Interviewer: We have a 75-residue minibinder against haloacid dehalogenase from Frankia.

The target sequence is MVVRNMSANSVGVQPPIVLFDVDDFLYSFSSVHALLEWYEPLMQEESNGCFDSLARMVTVNAEGGGWQARLADDGDGDALRGRAHAFLARYEPAHLDLADLPDMALVESLARLQRYAIR

The starting binder is MVKFILKSEVDKMEKVDGEKAKKVLELLIEYTGKSTEEYINAPVYEDKDYIYVKVLKKYYIYDKDYNLVDVQPQQ

This is the structural model for those sequences.
Amino acid sequence: MVVRNMSANSVGVQPPIVLFDVDDFLYSFSSVHALLEWYEPLMQEESNGCFDSLARMVTVNAEGGGWQARLADDGDGDALRGRAHAFLARYEPAHLDLADLPDMALVESLARLQRYAIR
Amino acid sequence: MVKFILKSEVDKMEKVDGEKAKKVLELLIEYTGKSTEEYINAPVYEDKDYIYVKVLKKYYIYDKDYNLVDVQPQQ
């Protein structure tokens, strides 16, 4: 039996949050509120990974007439690095060195790229 | 890099149809490697300097010579 961190768990998603779409494009959020206001049903099929400041995988689900962000049961730091590398290689090749950072520093550094920050 | 553009500004722009729109969408499909409905039929807009293609929550931005010059999140 896999124990989930979803609706019965109080462990919170910690900003900043980074999300990669299926084109490897980056969006970052300084709060869970900013993520949830931005999020649309389309993104459930067009998101390719979402990670919090501790490099933990985040899911967004429809709950009670709105969106809710929760930690996934199984985090995958390798997925974060693969997504970040693809983003940097395509859109920010001058910052490709960021892909060599440890996972949490990588999330923080991606979130500092202001061009991709959603208010 | 293109100056940051707001969704409200793009919404006021003239929508592009016909051969110009087809050309830029073909270039986008080559760039992304994707030809799903959202890319084939993506809305295209333009102002005096640039051509904007809205895909998902972002804009692919081309100059008038059809070079991709920027990709920006939709604000």

How do they sit together?

Designer: The binder's Lys34, Tyr39, Lys58 and Tyr60 gather around the target's Asp23. Its Val71 and Pro73 lie against target Phe25, while its Lys57 and Asp70 form salt bridges with target Glu40 and Arg115, respectively. All structures and binding effects here are model predictions, so experiments might show something different.

Interviewer: Take isoleucine in place of Val2 and asparagine in place of Gln75, both in binder loops. Val2 grazes target Arg115, and Gln75 hydrogen-bonds to the backbone of target Ala117. Which way does affinity shift?

Designer: Downward; predicted affinity drops, so we keep the start as the working design. Ile2 still grazes Arg115, and Asn75 adds a hydrogen bond to the backbone of target Arg119. However, binder Tyr39 and Leu56 lose packing against target Asp23 and Asp21, respectively. Neither replacement can be blamed alone.

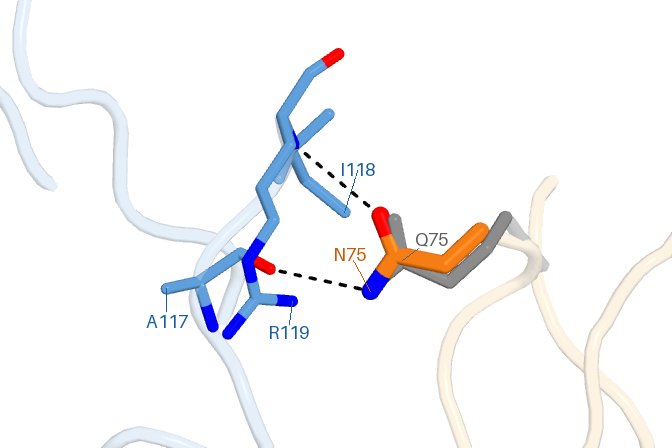
Asparagine (orange) in place of binder Gln75 (gray), with target Ala117, Ile118 and Arg119 (blue). Each close-up shows one of several predicted models, with close polar atoms joined by dashes; only those that persist from model to model count as bonds in the text.

Interviewer: Binder Leu56, in a loop, rests against target Asp21, Leu42 and Glu46. With isoleucine in its place, would binding get stronger?

Designer: No, predicted binding stays about the same, and leucine stays. Isoleucine keeps the Leu42 and Glu46 contacts but loses Asp21, with some contacts shifting elsewhere. A similarly sized hydrophobic side chain seems to serve equally well.

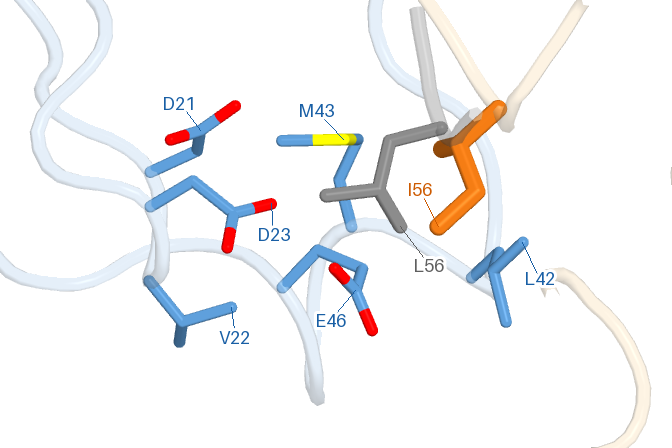
Isoleucine in place of binder Leu56, near target Asp21, Leu42 and Glu46.

Interviewer: Tyr60, on the binder's third strand, hydrogen-bonds to target Asp23. Is phenylalanine in its place likely to strengthen binding?

Designer: Yes, likely, and this becomes the working design. Without the hydroxyl, Phe60 only brushes Asp23. The contacts don't explain the gain, though with other partners around Asp23, that hydrogen bond may not repay the cost of taking the hydroxyl out of water.

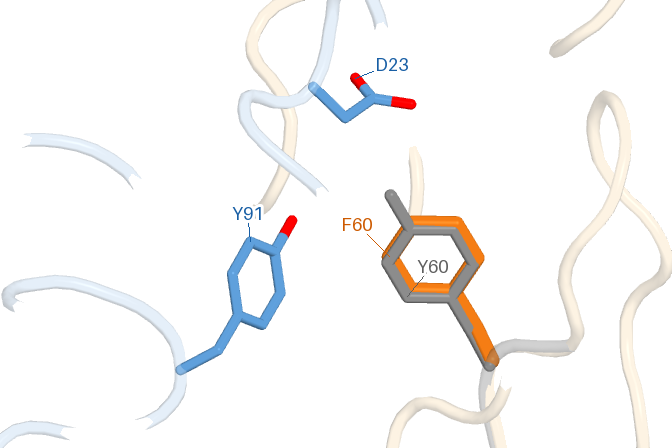
Phenylalanine in place of binder Tyr60, with target Asp23 and Tyr91.

Interviewer: Binder Ser35 sits in a loop with no lasting target contact. Does alanine in its place sacrifice binding strength?

Designer: No, modelled strength is preserved, and the working design is unchanged. Alanine doesn't engage the target either, which probably explains it. Binder Lys57 loses contact with target Met43 at no apparent cost.

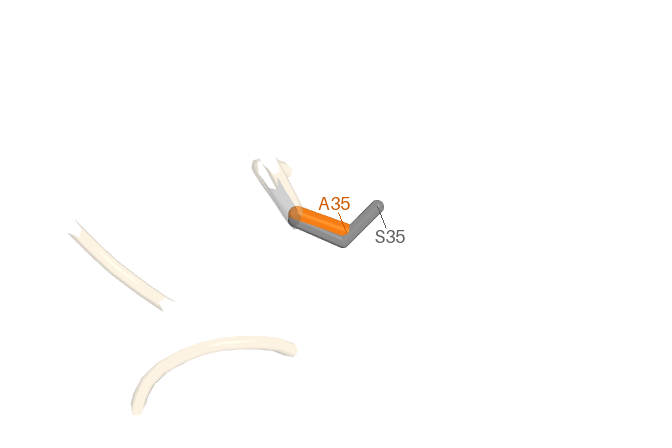
Alanine in place of binder Ser35, with no target residue near enough to draw.

Interviewer: Now tyrosine in place of Phe60, which brushes target Asp23, and leucine in place of Tyr62, which shares its strand but has no stable target contact. Where does affinity go?

Designer: Sharply downward in the prediction, so neither is kept. Tyr60 only skims target Asp23, Arg90 and Tyr91, and Leu62 stays off the interface. Binder Tyr31 loses its hold on Arg90, and binder Lys34 its packing against target Val22. Restoring the hydroxyl probably costs something, and Tyr62 may support the binder's fold, but its role isn't isolated.

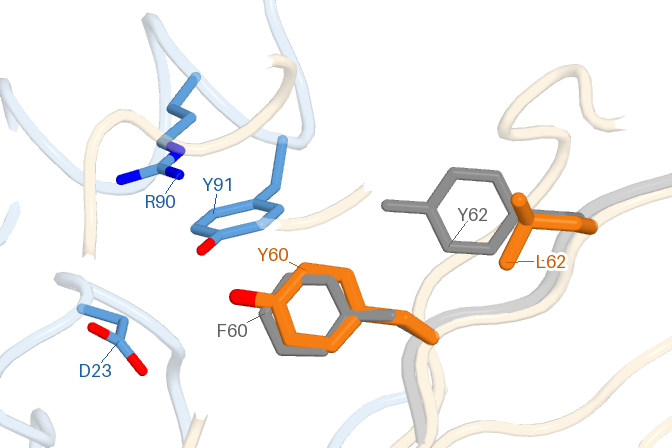
Tyrosine in place of binder Phe60 and leucine in place of Tyr62, with target Asp23, Arg90 and Tyr91.

Interviewer: Suppose the binder carries alanine in place of Leu56 and isoleucine in place of Pro73. The leucine touches target Asp21, Leu42 and Glu46; the proline, on the fourth strand, touches target Phe25, Tyr27, Arg115 and Ile118. Would binding get stronger?

Designer: No, it is predicted to weaken, and both are dropped. Ala56 reaches only Glu46, while Ile73 trades Arg115 for target Tyr116. Losing leucine's bulk or proline's rigidity could each be responsible.

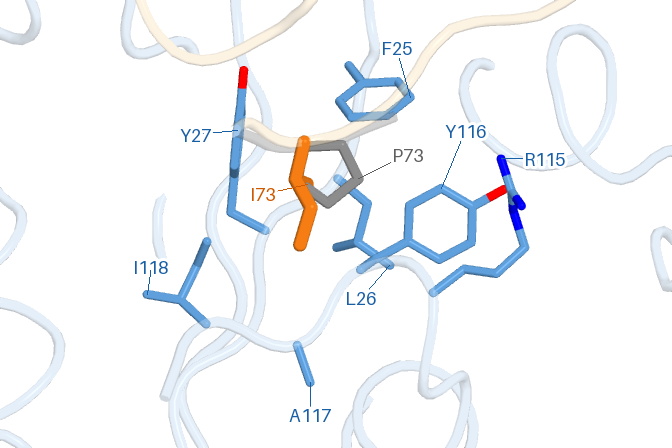
Isoleucine in place of binder Pro73, near target Phe25, Tyr27, Arg115, Tyr116 and Ile118.

Interviewer: Val71, also on the binder's fourth strand, nestles against target Phe25 and Tyr91. Is phenylalanine in its place likely to strengthen binding?

Designer: No, it probably weakens it, so valine remains. Phe71 touches both rings, and its backbone gains a hydrogen bond to target Arg115. Those contacts don't account for the loss; perhaps the larger side chain fits awkwardly.

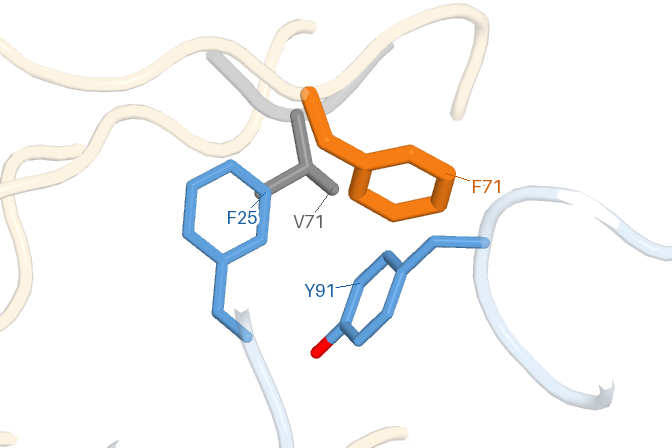
Phenylalanine in place of binder Val71, with target Phe25 and Tyr91.

Interviewer: Glu38, in the binder's third helix, just reaches target Glu46. Does serine in its place sacrifice strength?

Designer: No, computed strength holds, and the working design stays. Ser38 has no persistent target contact. Removing a negative charge near another might be expected to help, but these two seem too loosely associated for it to matter.

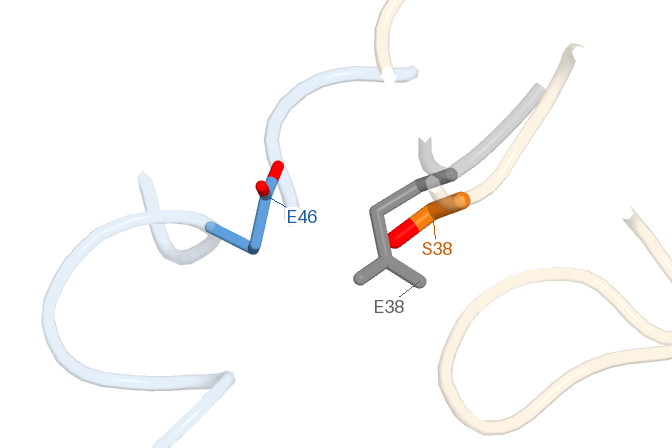
Serine in place of binder Glu38, with target Glu46.

Interviewer: Consider tyrosine in place of binder Leu56, which lies against target Asp21, Leu42 and Glu46. Which direction do you predict?

Designer: Downward; affinity likely drops, and we keep leucine. Tyrosine touches target Val22, Leu42 and Glu46 and hydrogen-bonds to Glu46. That bond apparently fails to compensate for a large, flat ring where a compact aliphatic group fits.

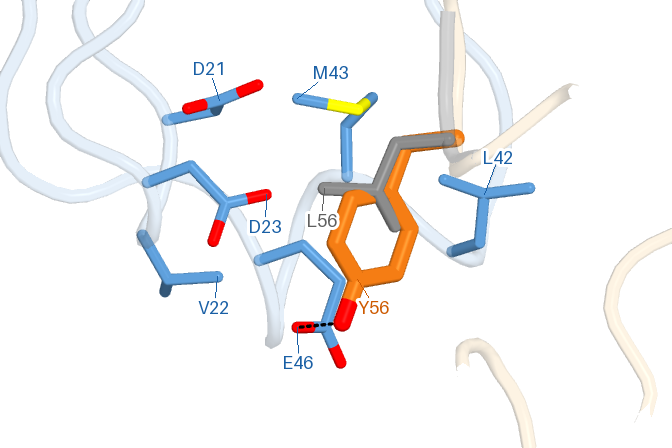
Tyrosine in place of binder Leu56, near target Asp21, Val22, Leu42 and Glu46.

Interviewer: Tyr31, in the binder's second helix, leans on target Arg90 and hydrogen-bonds to it through the backbone. Tyr39, in the third helix, touches and hydrogen-bonds to target Asp23. With phenylalanine in place of Tyr31 and arginine in place of Tyr39, would binding get stronger?

Designer: Yes, it is predicted to, and both join the working design. Phe31 keeps the Arg90 contacts and adds target Tyr91. Arg39 forms salt bridges with target Asp23 and Glu46. Binder Thr32 now meets Asp23 and binder Glu38 meets target Leu42, while binder Lys34 loses its Asp23 salt bridge and Leu56 leaves target Asp21. A positive charge between two acids and better aromatic packing are both plausible causes, but they can't be separated.

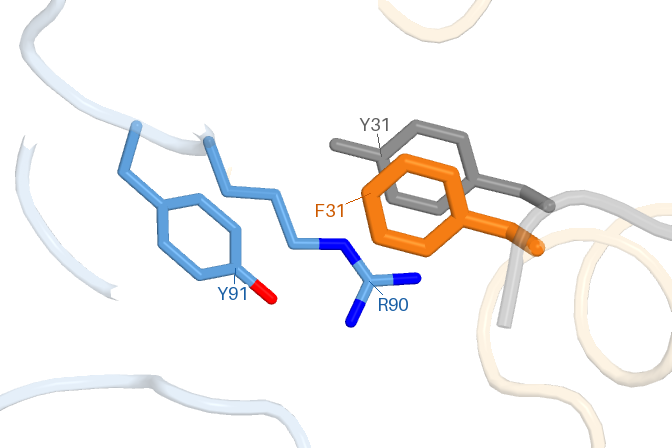
Phenylalanine in place of binder Tyr31, with target Arg90 and Tyr91.

Interviewer: So Thr32, in the binder's second helix, now rests on target Asp23. Is tyrosine in its place likely to strengthen binding?

Designer: No, predicted binding is far weaker, and threonine stays. Tyr32 retains Asp23 and hydrogen-bonds to target Tyr91, but binder Lys34 loses its packing and hydrogen bond with target Val22, and binder Glu38 leaves target Leu42. The ring probably pushes neighbouring contacts apart.

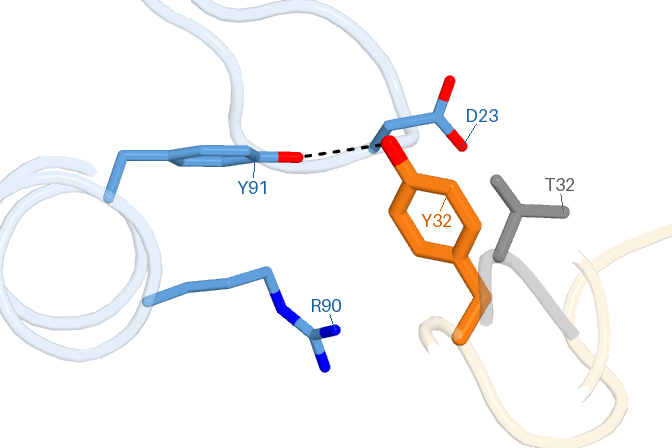
Tyrosine in place of binder Thr32, with target Asp23, Arg90 and Tyr91.

Interviewer: Binder Glu38 touches target Leu42 and lies near Glu46. Lys58, on the binder's third strand, forms salt bridges with target Asp21 and Asp23 and lies against Phe25. Does arginine in place of Glu38, with histidine in place of Lys58, sacrifice strength?

Designer: Yes, a great deal of predicted strength, so neither is carried forward. Arg38 pairs with target Glu45 and Glu46, but binder Arg39 loses its own Glu46 bridge. His58 hydrogen-bonds to target Asp21, Asp23 and Tyr27 without forming salt bridges. Mostly neutral histidine may serve those acids poorly, though competition between the arginines could also contribute.

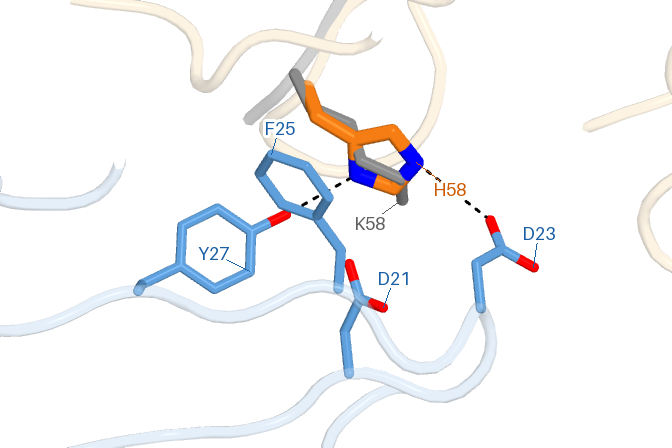
Histidine in place of binder Lys58, with target Asp21, Asp23, Phe25 and Tyr27.

Interviewer: Binder Leu56 currently touches target Leu42 and Glu46. How does lysine in its place shift affinity?

Designer: Downward, by the prediction, so leucine remains. Lys56 touches the same pair but makes no salt bridge with Glu46. Elsewhere, some contacts appear and others vanish. Lysine may pay for partly burying a charge without gaining a partner.

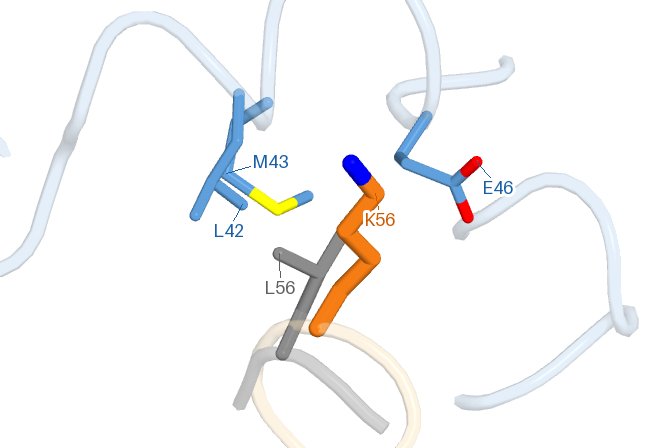
Lysine in place of binder Leu56, with target Leu42, Met43 and Glu46.

Interviewer: If the binder carried arginine in place of Thr32, which sits against target Asp23, would binding get stronger?

Designer: No, it is expected to weaken greatly, and we keep threonine. Arg32 does form a salt bridge with Asp23, yet binder Lys34 again loses target Val22, and binder Glu38 loses target Leu42. Tyrosine causes the same losses with very different chemistry, which suggests size is the problem.

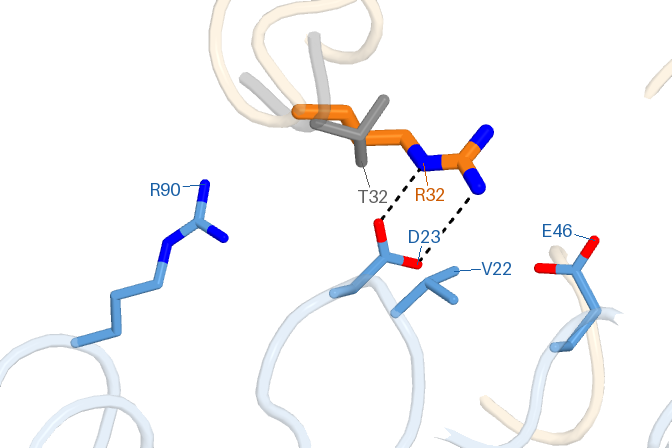
Arginine in place of binder Thr32, with target Val22, Asp23, Glu46 and Arg90.

Interviewer: Binder Phe31 lies against target Arg90 and Tyr91, with its backbone bonded to Arg90. Is alanine in its place likely to strengthen binding?

Designer: No, it probably weakens it, so phenylalanine stays. Ala31 hardly reaches Arg90, and both the hydrogen bond and the Tyr91 contact disappear, although binder Lys34 regains its bridge to target Asp23. The ring seems to supply packing and help position the backbone.

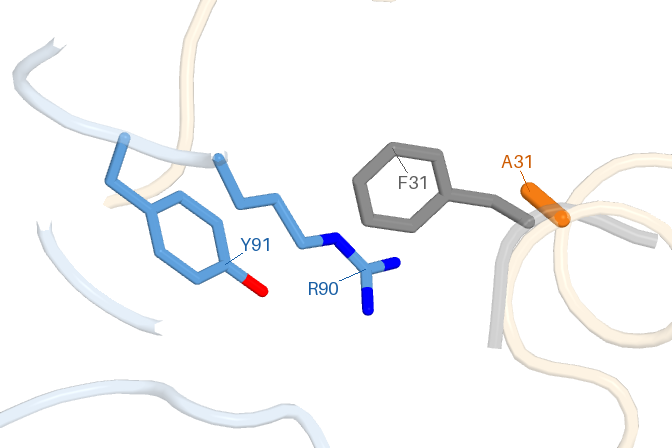
Alanine in place of binder Phe31, with target Arg90 and Tyr91.

Interviewer: In the binder's loops, Lys34 touches target Val22 and hydrogen-bonds to its backbone, while Lys48 has no regular target contact. Does arginine in place of Lys34, with glutamate in place of Lys48, sacrifice strength?

Designer: No, predicted strength is preserved, and the working design is unchanged. Arg34 rests on Val22 without the hydrogen bond, and Glu48 stays clear of the target. Another long, positive side chain appears adequate at position 34.

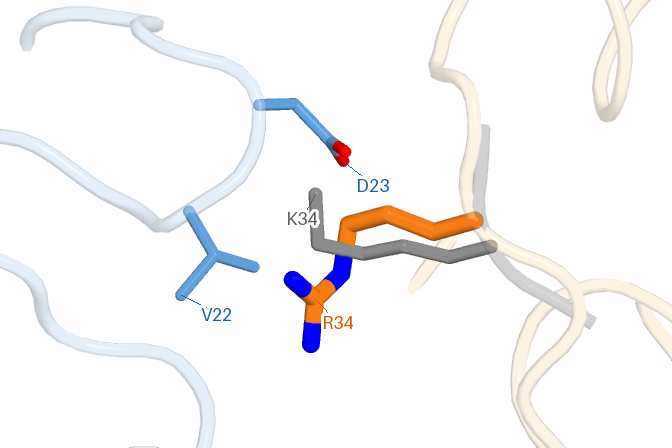
Arginine in place of binder Lys34, with target Val22 and Asp23.

Interviewer: Take arginine in place of Lys34 again, beside target Val22, now with glutamate in place of Gln74, a binder loop residue that grazes target Ile118. Which way does affinity move?

Designer: Neither way; it is likely unchanged, so neither is adopted. Arg34 keeps both the packing and the hydrogen bond this time, Glu74 still grazes Ile118, and binder Pro73 loses target Arg115. Similar outcomes with and without that hydrogen bond suggest it isn't decisive alone.

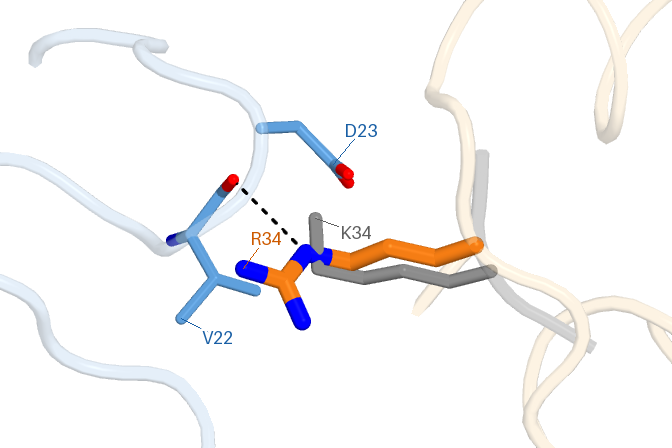
Arginine in place of binder Lys34, beside target Val22 and Asp23.

Interviewer: Which design comes out best overall?

Designer: The one with phenylalanine in place of Tyr31, arginine in place of Tyr39 and phenylalanine in place of Tyr60. It is predicted to bind far better than the start, and its interface is modelled with confidence.

Its sequence is MVKFILKSEVDKMEKVDGEKAKKVLELLIEFTGKSTEERINAPVYEDKDYIYVKVLKKYFIYDKDYNLVDVQPQQ

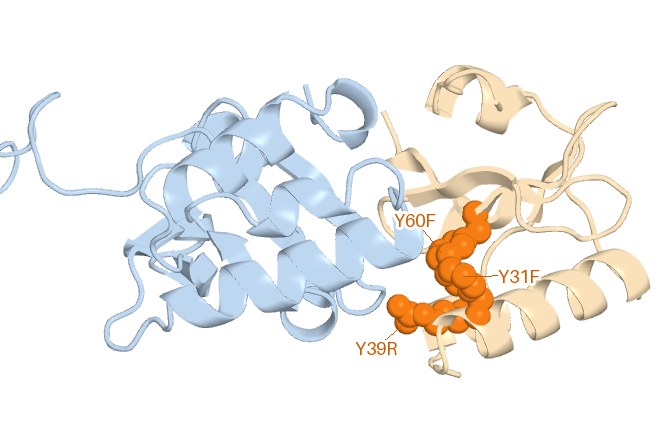
The final complex, with the target pale blue, the binder pale orange and the side chains that differ from the start as orange spheres.

Interviewer: What does this target want from a binder?

Designer: The predictions favor positive charges facing its acids: binder Arg39 between target Asp23 and Glu46, and binder Lys58 against target Asp21 and Asp23, although neither is varied alone. Binder Lys57 and Asp70 also keep their salt bridges to target Glu40 and Arg115, but no replacement probes them.

Around those charges, they favor nonpolar side chains of suitable size. On the binder, that means an aromatic ring at 31, phenylalanine over tyrosine at 60, leucine or isoleucine at 56, and compact Val71 and Pro73 against the aromatic surface around target Phe25. Small Thr32 is worth keeping, and possibly Tyr62.

They disfavor bulk at binder positions 32 and 71, tyrosine or lysine at 56, and removal of the ring at 31. An extra hydrogen bond or salt bridge is not expected to help when it comes at the expense of the surrounding fit.